The target is a DUF3303 domain-containing protein: MLFMIIERFRSGDAAPVYARFRSQGRLAPEGLKYISSWVSEDMSHCYQLMEADKTELLDEWMSNWKDLVDFEVVPVVTSAEASARAGKEEEKQCPQGSATE

Our starting antibody Fv, numbered sequentially along each chain, is: VH: EVQLVESGGGLVQPGGSLRLSCAASGFTINDFPMNWVRQAPGKGLEWVGEIINMGIFNTTHYAESVKGRFTISRDDSKNSLYLQMNSLKTEDTAVYYCARSGEGNKKKEKKKKKKNPWGQGTTVTVSS VL: DIVMTQTPLSLSVTPGQPASISCKSSQSLVNKNGITLLNWVLQKPGQSPQRLIYEASNRSSGVPDRFSGSGSGTDFTLKISRVEAEDVGVYYCMQFLTPWTFGQGTKLEIK

Co-folded model of the target and the binder:
């Protein structure tokens, strides 16, 4: 399962987050995978794509960071998955026609 | 168990290239700062460079003695760290170690037997 | 660059006696969270480095109680309360507040 994790640095400062990462790493439990992240231009937020089979793994990870970071968890799917869902709805309406004139 | 195993060392002529690998097990390398350190024969430890992936700190940094010649990378699917060494000099002759920064979860790690966060090293000899 | 200075550079100790190694940094190693980013590393003969003490005073897993680290800011000490034959090797202090730097090393030998 994929999740977009929206992280807001408390007081707008990532420096304490960097300091803990440098001394303790990400503190992610086994089974929780970091995929990629993006940081807002003003450096106040991080948007982080993560993968896990169980939401409990996210809760455990976030508990290590709640003093420095506010979290919002958004379940997501890939664009390919979204397109496949939309394609199934179109099949009900109009099967692919022949190349007749 | 935390384990790091370096490979890829060997004999190379000055001006040559070599690629070192560091395979990690027992932890995810992308979850920690990772470093390369070297030790020339009979000398002390010398930091070579680091790779960090923590949002706004997705960076590599290098010692001045290797900047422009060495490149650190990682492959998260293989849980491996790499050091690409180009334009090698005799001064680069050393044992090369990969090493993890950071403790992980201190509470859980105190309860488990843990391996040393340093690899065993791989030897690079740059000689005519 | 943060310079790390170790003293002594060589130490010869009778088994069972204490040993003490000093490390000074050219600037404070305390980060913004109040954590001291200094480790002690031992390299035994023919082996790779192994971490002994992290964050100035915490023993790594499996490190005997006879090893202790102390210090603040810029002045740090590693103590061995009773040196054993297995403690032979080179001890390095290192900082990781900035790109890593190491002390010159202290070679510990048994008399």

Every structure and outcome here is a computed prediction, with no experimental test behind it.

## Variant 1: heavy 31

With glutamate in place of heavy Asp31, the variant scores below the starting design, which remains the running best. Both residues lie against target Arg26, form a salt bridge with it and hydrogen-bond backbone to backbone. Those contacts leave the cost of the longer side chain unexplained.

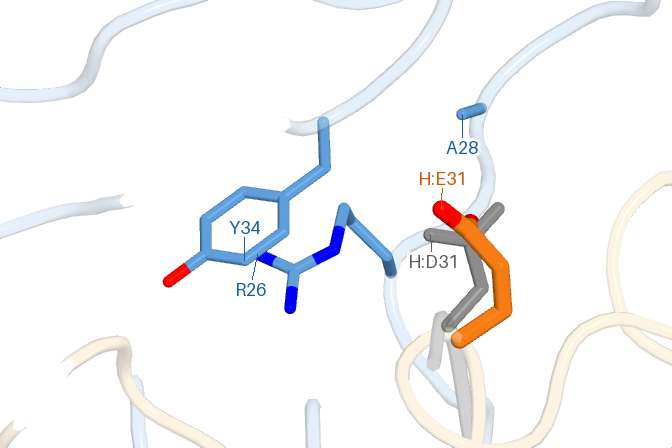
Glutamate (orange) in place of heavy Asp31 (gray), with target Arg26, Ala28 and Tyr34 (blue). Here and below, any dashes link polar atoms that lie close in one sampled model; the text goes by what most predictions agree on, which may be fewer bonds.

## Variant 2: heavy 56 and 103

Arginine in place of heavy Ile56 and leucine in place of heavy Glu103 leave us about level, so neither is kept. Arginine covers target Val39 and Met43, as isoleucine does. Heavy 103 still binds target Ser23 through its backbone, which may explain the tolerance there.

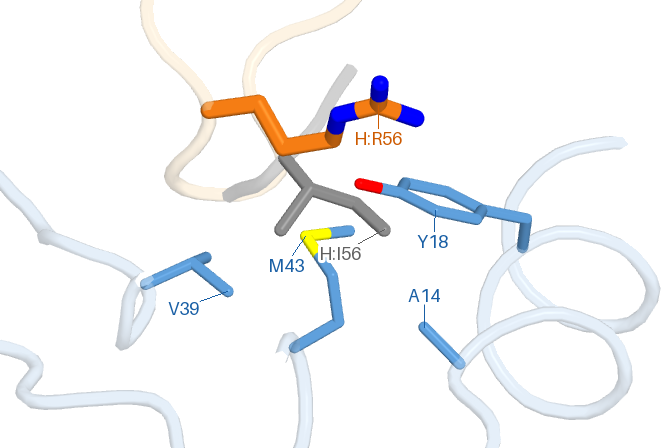
Arginine in place of heavy Ile56, with target Ala14, Tyr18, Val39 and Met43.

## Variant 3: light 97

Tryptophan in place of light Leu97 scores on a par with the running best. Leucine only grazes target Arg22, whereas the large ring rests on target Tyr18, and light Thr98 gains a hydrogen bond to that arginine. The additions bring no clear benefit, and leucine stays.

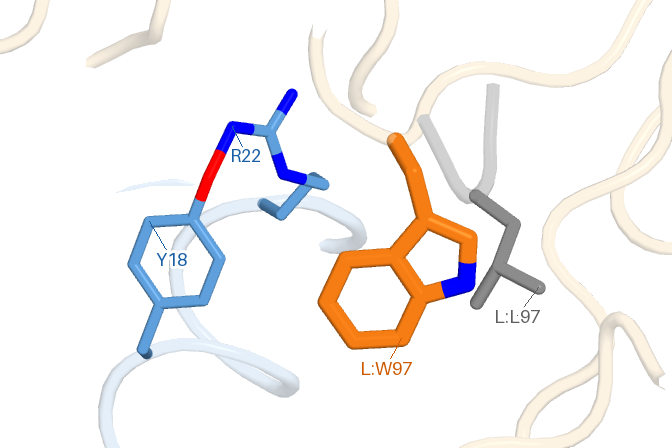
Tryptophan in place of light Leu97, with target Tyr18 and Arg22.

## Variant 4: heavy 31

Put alanine in place of heavy Asp31, and the modelled interface deteriorates. The backbone bond to target Arg26 survives, but a methyl group supplies neither the salt bridge nor the packing. That loss is the likely cause, and we keep aspartate.

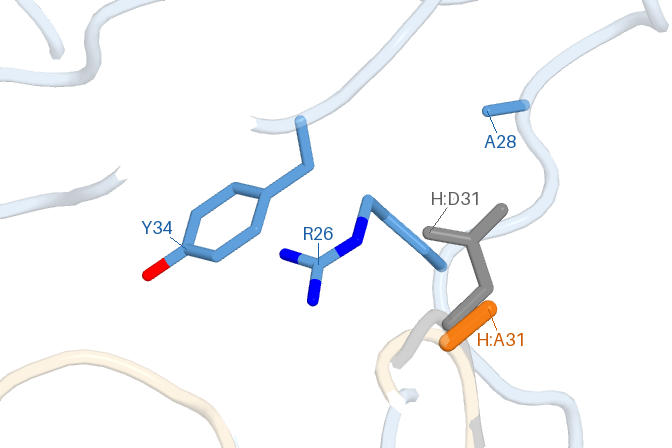
Alanine in place of heavy Asp31, with target Arg26, Ala28 and Tyr34.

## Variant 5: heavy 52

Glycine in place of heavy Ile52 makes little difference and is set aside. This position's contact with target Phe21 almost vanishes, while heavy Met54 picks up target Trp65, perhaps in compensation.

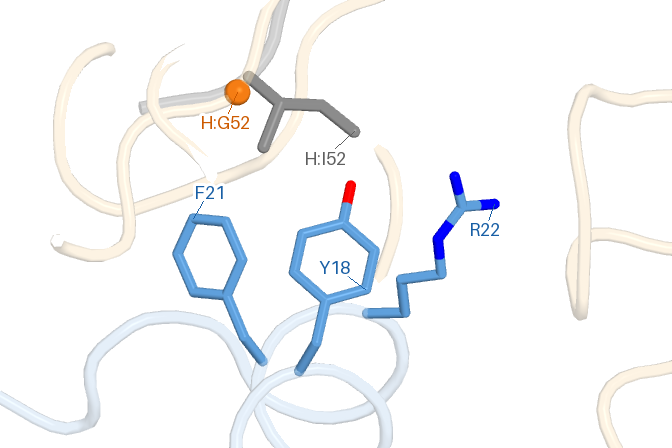
Glycine in place of heavy Ile52, with target Tyr18, Phe21 and Arg22.

## Variant 6: heavy 56 and light 33

With proline in place of heavy Ile56 and aspartate in place of light Asn33, the modelled interface improves, and both swaps enter the running best. Proline keeps target Val39 and trades Met43 for Phe9 and Ala14, nonpolar partners suited to its ring.

Light 33 goes from glancing contacts to a salt bridge with target Arg20, despite the like charge of target Asp67 nearby. Light Asn31 also gains a hydrogen bond to target Ser23, and light Ile35 settles against target Gln24. We cannot divide the credit between the swaps.

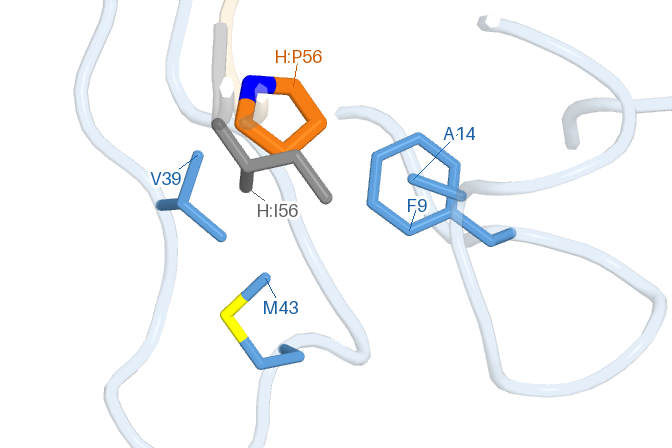
Proline in place of heavy Ile56, with target Phe9, Ala14, Val39 and Met43.

## Variant 7: heavy 30

Tyrosine in place of heavy Asn30 scores below the running best and is dropped. It retains the backbone bond to target Arg26, adds hydrogen bonds to target Arg26 and Gln48, and leans on Arg26 and Tyr34. Light Asn31 loses its bond to target Ser23, but the contacts offer no clear explanation.

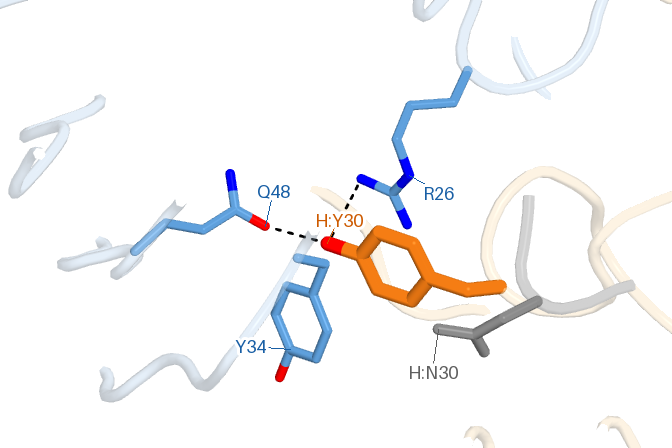
Tyrosine in place of heavy Asn30, with target Arg26, Tyr34 and Gln48.

## Variant 8: heavy 30 and 54

Next come glycine in place of heavy Asn30 and aspartate in place of heavy Met54, for a near tie that leaves the running best standing. Glycine preserves the backbone bond to target Arg26. Aspartate still meets target Tyr18 and Phe21 but loses Val17, suggesting that methionine's long, greasy side chain is dispensable.

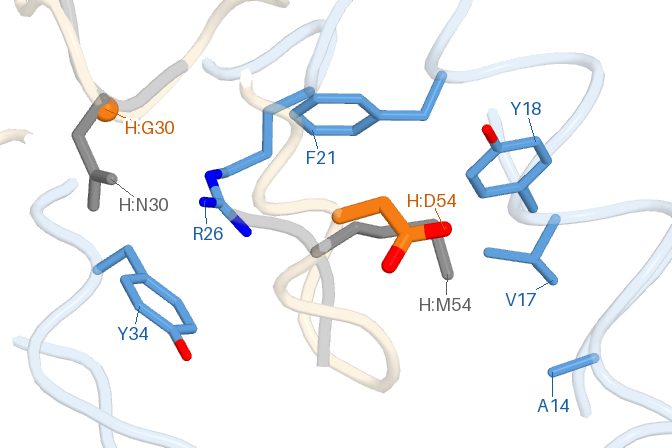
Aspartate in place of heavy Met54 and glycine in place of heavy Asn30, with target Val17, Tyr18, Phe21 and Arg26.

## Variant 9: heavy 104 and light 98

The modelled interface holds steady with alanine in place of heavy Gly104 and aspartate in place of light Thr98. Heavy 104 loses its backbone bond to target Gln24. The aspartate, like threonine, merely brushes target Arg22 and forms no salt bridge. Neither swap is kept.

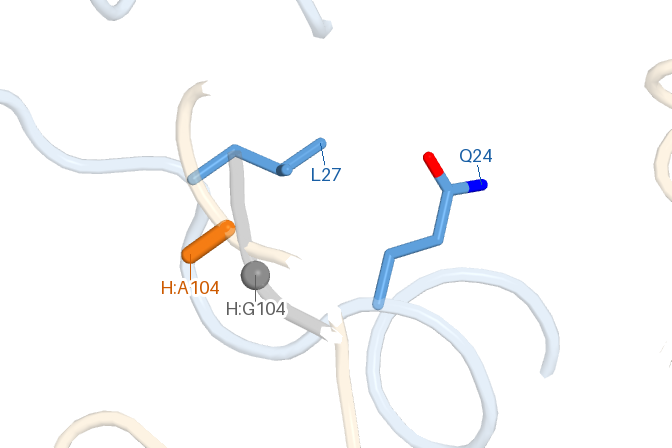
Alanine in place of heavy Gly104, with target Gln24 and Leu27.

## Variant 10: heavy 31 and light 96

Glutamine in place of heavy Asp31, together with tyrosine in place of light Phe96, scores below the running best. Either ring at light 96 hardly reaches the target. Neutral glutamine hydrogen-bonds to target Arg26 but gives up the salt bridge, a plausible cause that this pair cannot isolate. Both swaps are dropped.

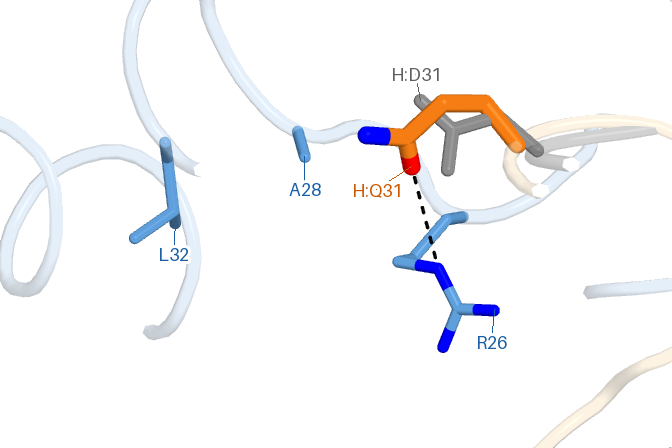
Glutamine in place of heavy Asp31, with target Arg26, Ala28 and Leu32.

## Variant 11: light 31 and 35

Aspartate in place of light Asn31 and valine in place of light Ile35 make the modelled interface deteriorate. Aspartate loses the hydrogen bond to target Ser23, and the shorter valine no longer rests on target Gln24. Either loss could matter, and neither swap goes forward.

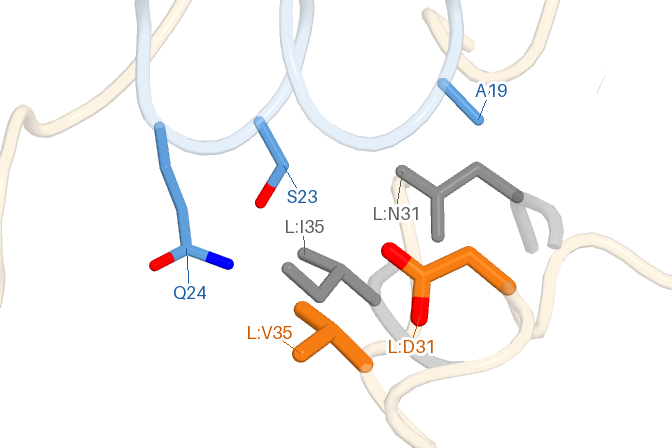
Aspartate in place of light Asn31 and valine in place of light Ile35, with target Ala19, Ser23 and Gln24.

## Variant 12: heavy 32

With asparagine in place of heavy Phe32, the variant scores below the running best. The phenyl ring covers target Gly25, where the lack of a side chain exposes the backbone; asparagine scarcely reaches it. Other contacts shift too, with heavy Asp31 losing its packing against target Arg26. The ring may help position its loop, and it stays.

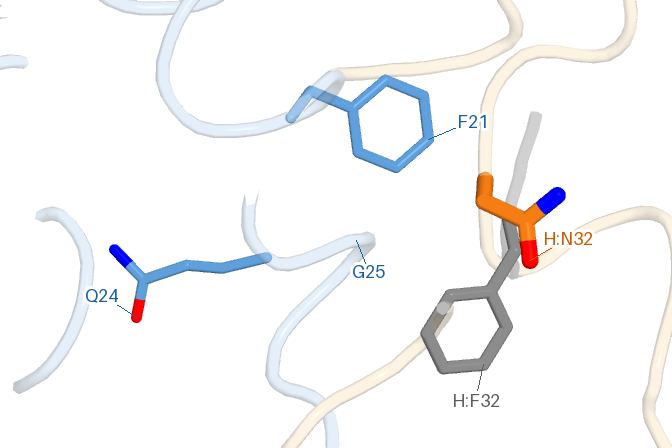
Asparagine in place of heavy Phe32, with target Phe21, Gln24 and Gly25.

## Variant 13: heavy 33

Isoleucine in place of heavy Pro33 scores above the running best and is carried forward. Both residues sit against target Phe21 and Arg22. Heavy Asn53 now packs against and hydrogen-bonds to target Tyr34, while heavy Ile52, light Asn31 and light Ile35 lose contacts. The branched side chain or freer backbone may fit better, though these mixed changes do not settle it.

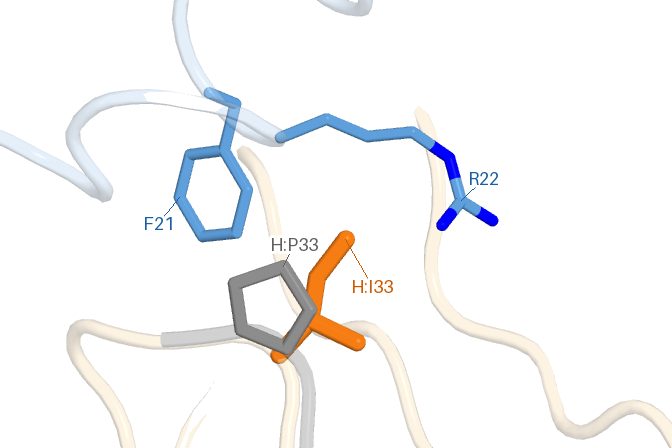
Isoleucine in place of heavy Pro33, with target Phe21 and Arg22.

## Variant 14: light 32

Put isoleucine in place of light Lys32, and the outcome is essentially unchanged. Lysine skims target Ala15, while isoleucine nestles against target Pro16. This nonpolar contact seems to add little, and lysine remains.

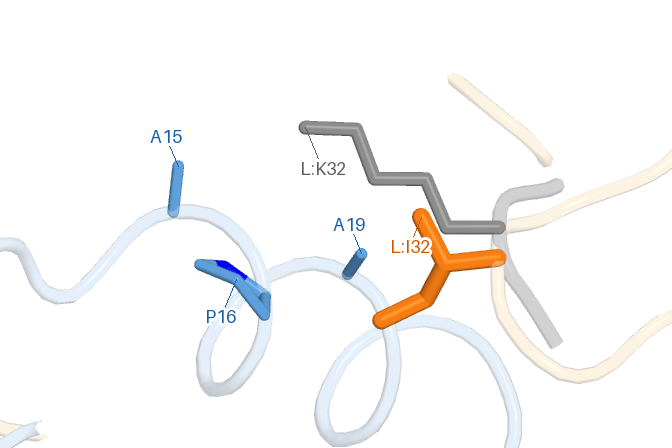
Isoleucine in place of light Lys32, with target Ala15, Pro16 and Ala19.

## Variant 15: heavy 33

With glutamate in place of heavy Ile33, the modelled interface deteriorates sharply. Glutamate gains a salt bridge to target Arg22 but loses target Phe21, and the bridge between heavy Lys108 and target Glu60 breaks. Proline and isoleucine both cover that phenylalanine, so nonpolar contact probably matters more here than charge pairing. Isoleucine stays.

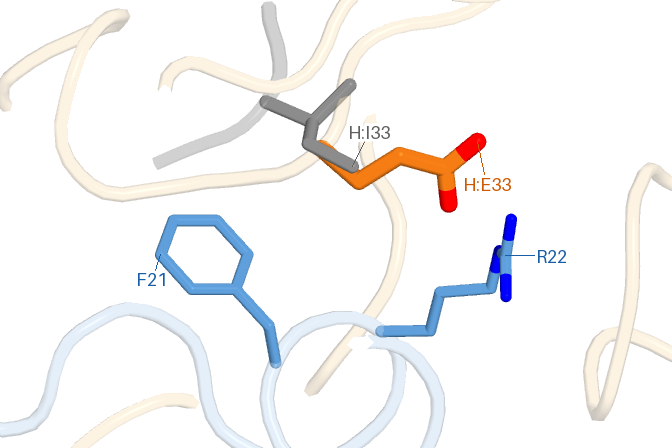
Glutamate in place of heavy Ile33, with target Phe21 and Arg22.

## Variant 16: heavy 55 and 103

Phenylalanine in place of heavy Gly55, with serine in place of heavy Glu103, scores far below the running best, and both are dropped. Serine keeps the backbone bond to target Ser23. The ring reaches target Phe9, Val39 and Cys46, but glycine's backbone bond to target Ser37 disappears, and heavy Asn53 releases target Tyr34. Bulk may distort this loop, although neither swap is tested alone.

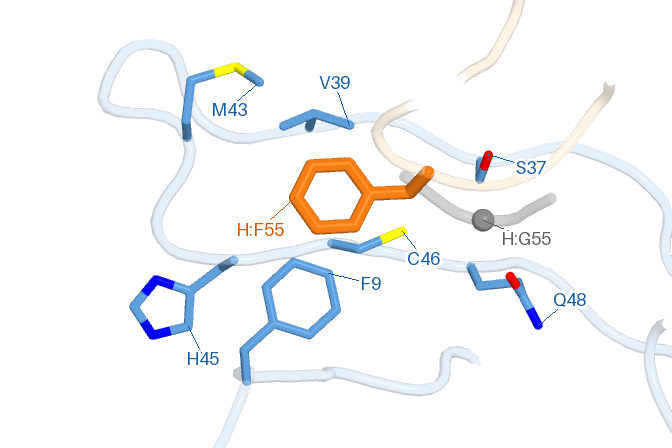
Phenylalanine in place of heavy Gly55, with target Phe9, Ser37, Val39 and Cys46.

## Variant 17: heavy 54

Alanine in place of heavy Met54 improves the modelled interface and is kept. It retains target Phe21 while giving up Val17 and Tyr18. Heavy Pro56 now takes over target Val17, heavy Ile52 returns to target Phe21, and light Asn31 regains target Ser23. A small side chain may let its neighbours close in; the earlier aspartate is shorter than methionine too, but brings charge to a nonpolar patch.

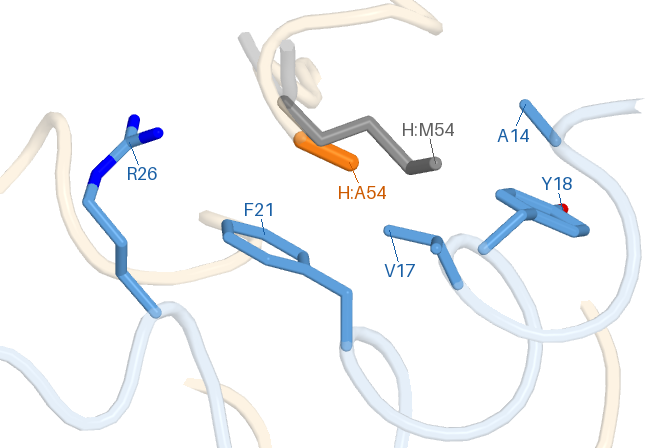
Alanine in place of heavy Met54, with target Val17, Tyr18 and Phe21.

## What the target wants

The best design overall carries heavy Ile33, Ala54 and Pro56 with light Asp33, and scores far above the start: VH: EVQLVESGGGLVQPGGSLRLSCAASGFTINDFIMNWVRQAPGKGLEWVGEIINAGPFNTTHYAESVKGRFTISRDDSKNSLYLQMNSLKTEDTAVYYCARSGEGNKKKEKKKKKKNPWGQGTTVTVSS VL: DIVMTQTPLSLSVTPGQPASISCKSSQSLVNKDGITLLNWVLQKPGQSPQRLIYEASNRSSGVPDRFSGSGSGTDFTLKISRVEAEDVGVYYCMQFLTPWTFGQGTKLEIK

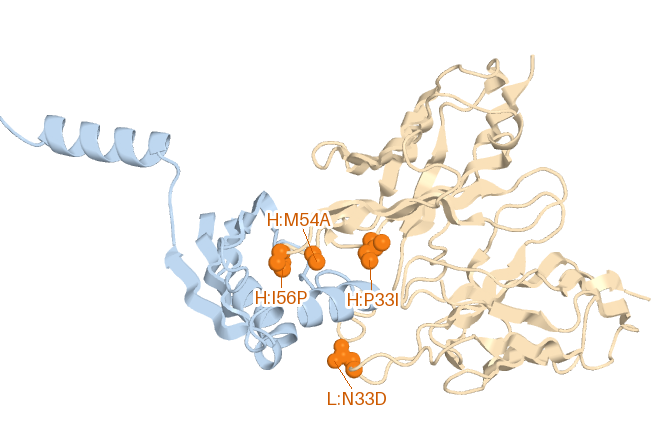
The final complex, with the target pale blue, the binder pale orange and the changed side chains as orange spheres.

The predictions favor an interface centred on target Phe21 through Arg26. Heavy 31 does best as a short acid paired with target Arg26, heavy 32 as an aromatic ring over target Gly25, and heavy 33 as a branched hydrophobe against target Phe21 and Arg22. Heavy Glu50 supplies the opposite charge for Arg22.

In the next heavy loop, they favor compact residues: Asn53 bonding to target Tyr34, Ala54 beside target Phe21, Gly55 bonding to target Ser37, and Pro56 against target Phe9, Ala14 and Val17. On the light chain, the preferred combination has Asn31 at target Ser23, Ile35 on target Gln24, and Asp33 paired with target Arg20, though that aspartate's benefit is seen only alongside heavy Pro56.

The predictions argue against lengthening or neutralising heavy Asp31, a small polar residue at heavy 32, an acid at heavy 33, and a large ring at heavy 30 or, probably, heavy 55. Extra contacts alone are a poor guide, so look at what each swap does to the contacts around it.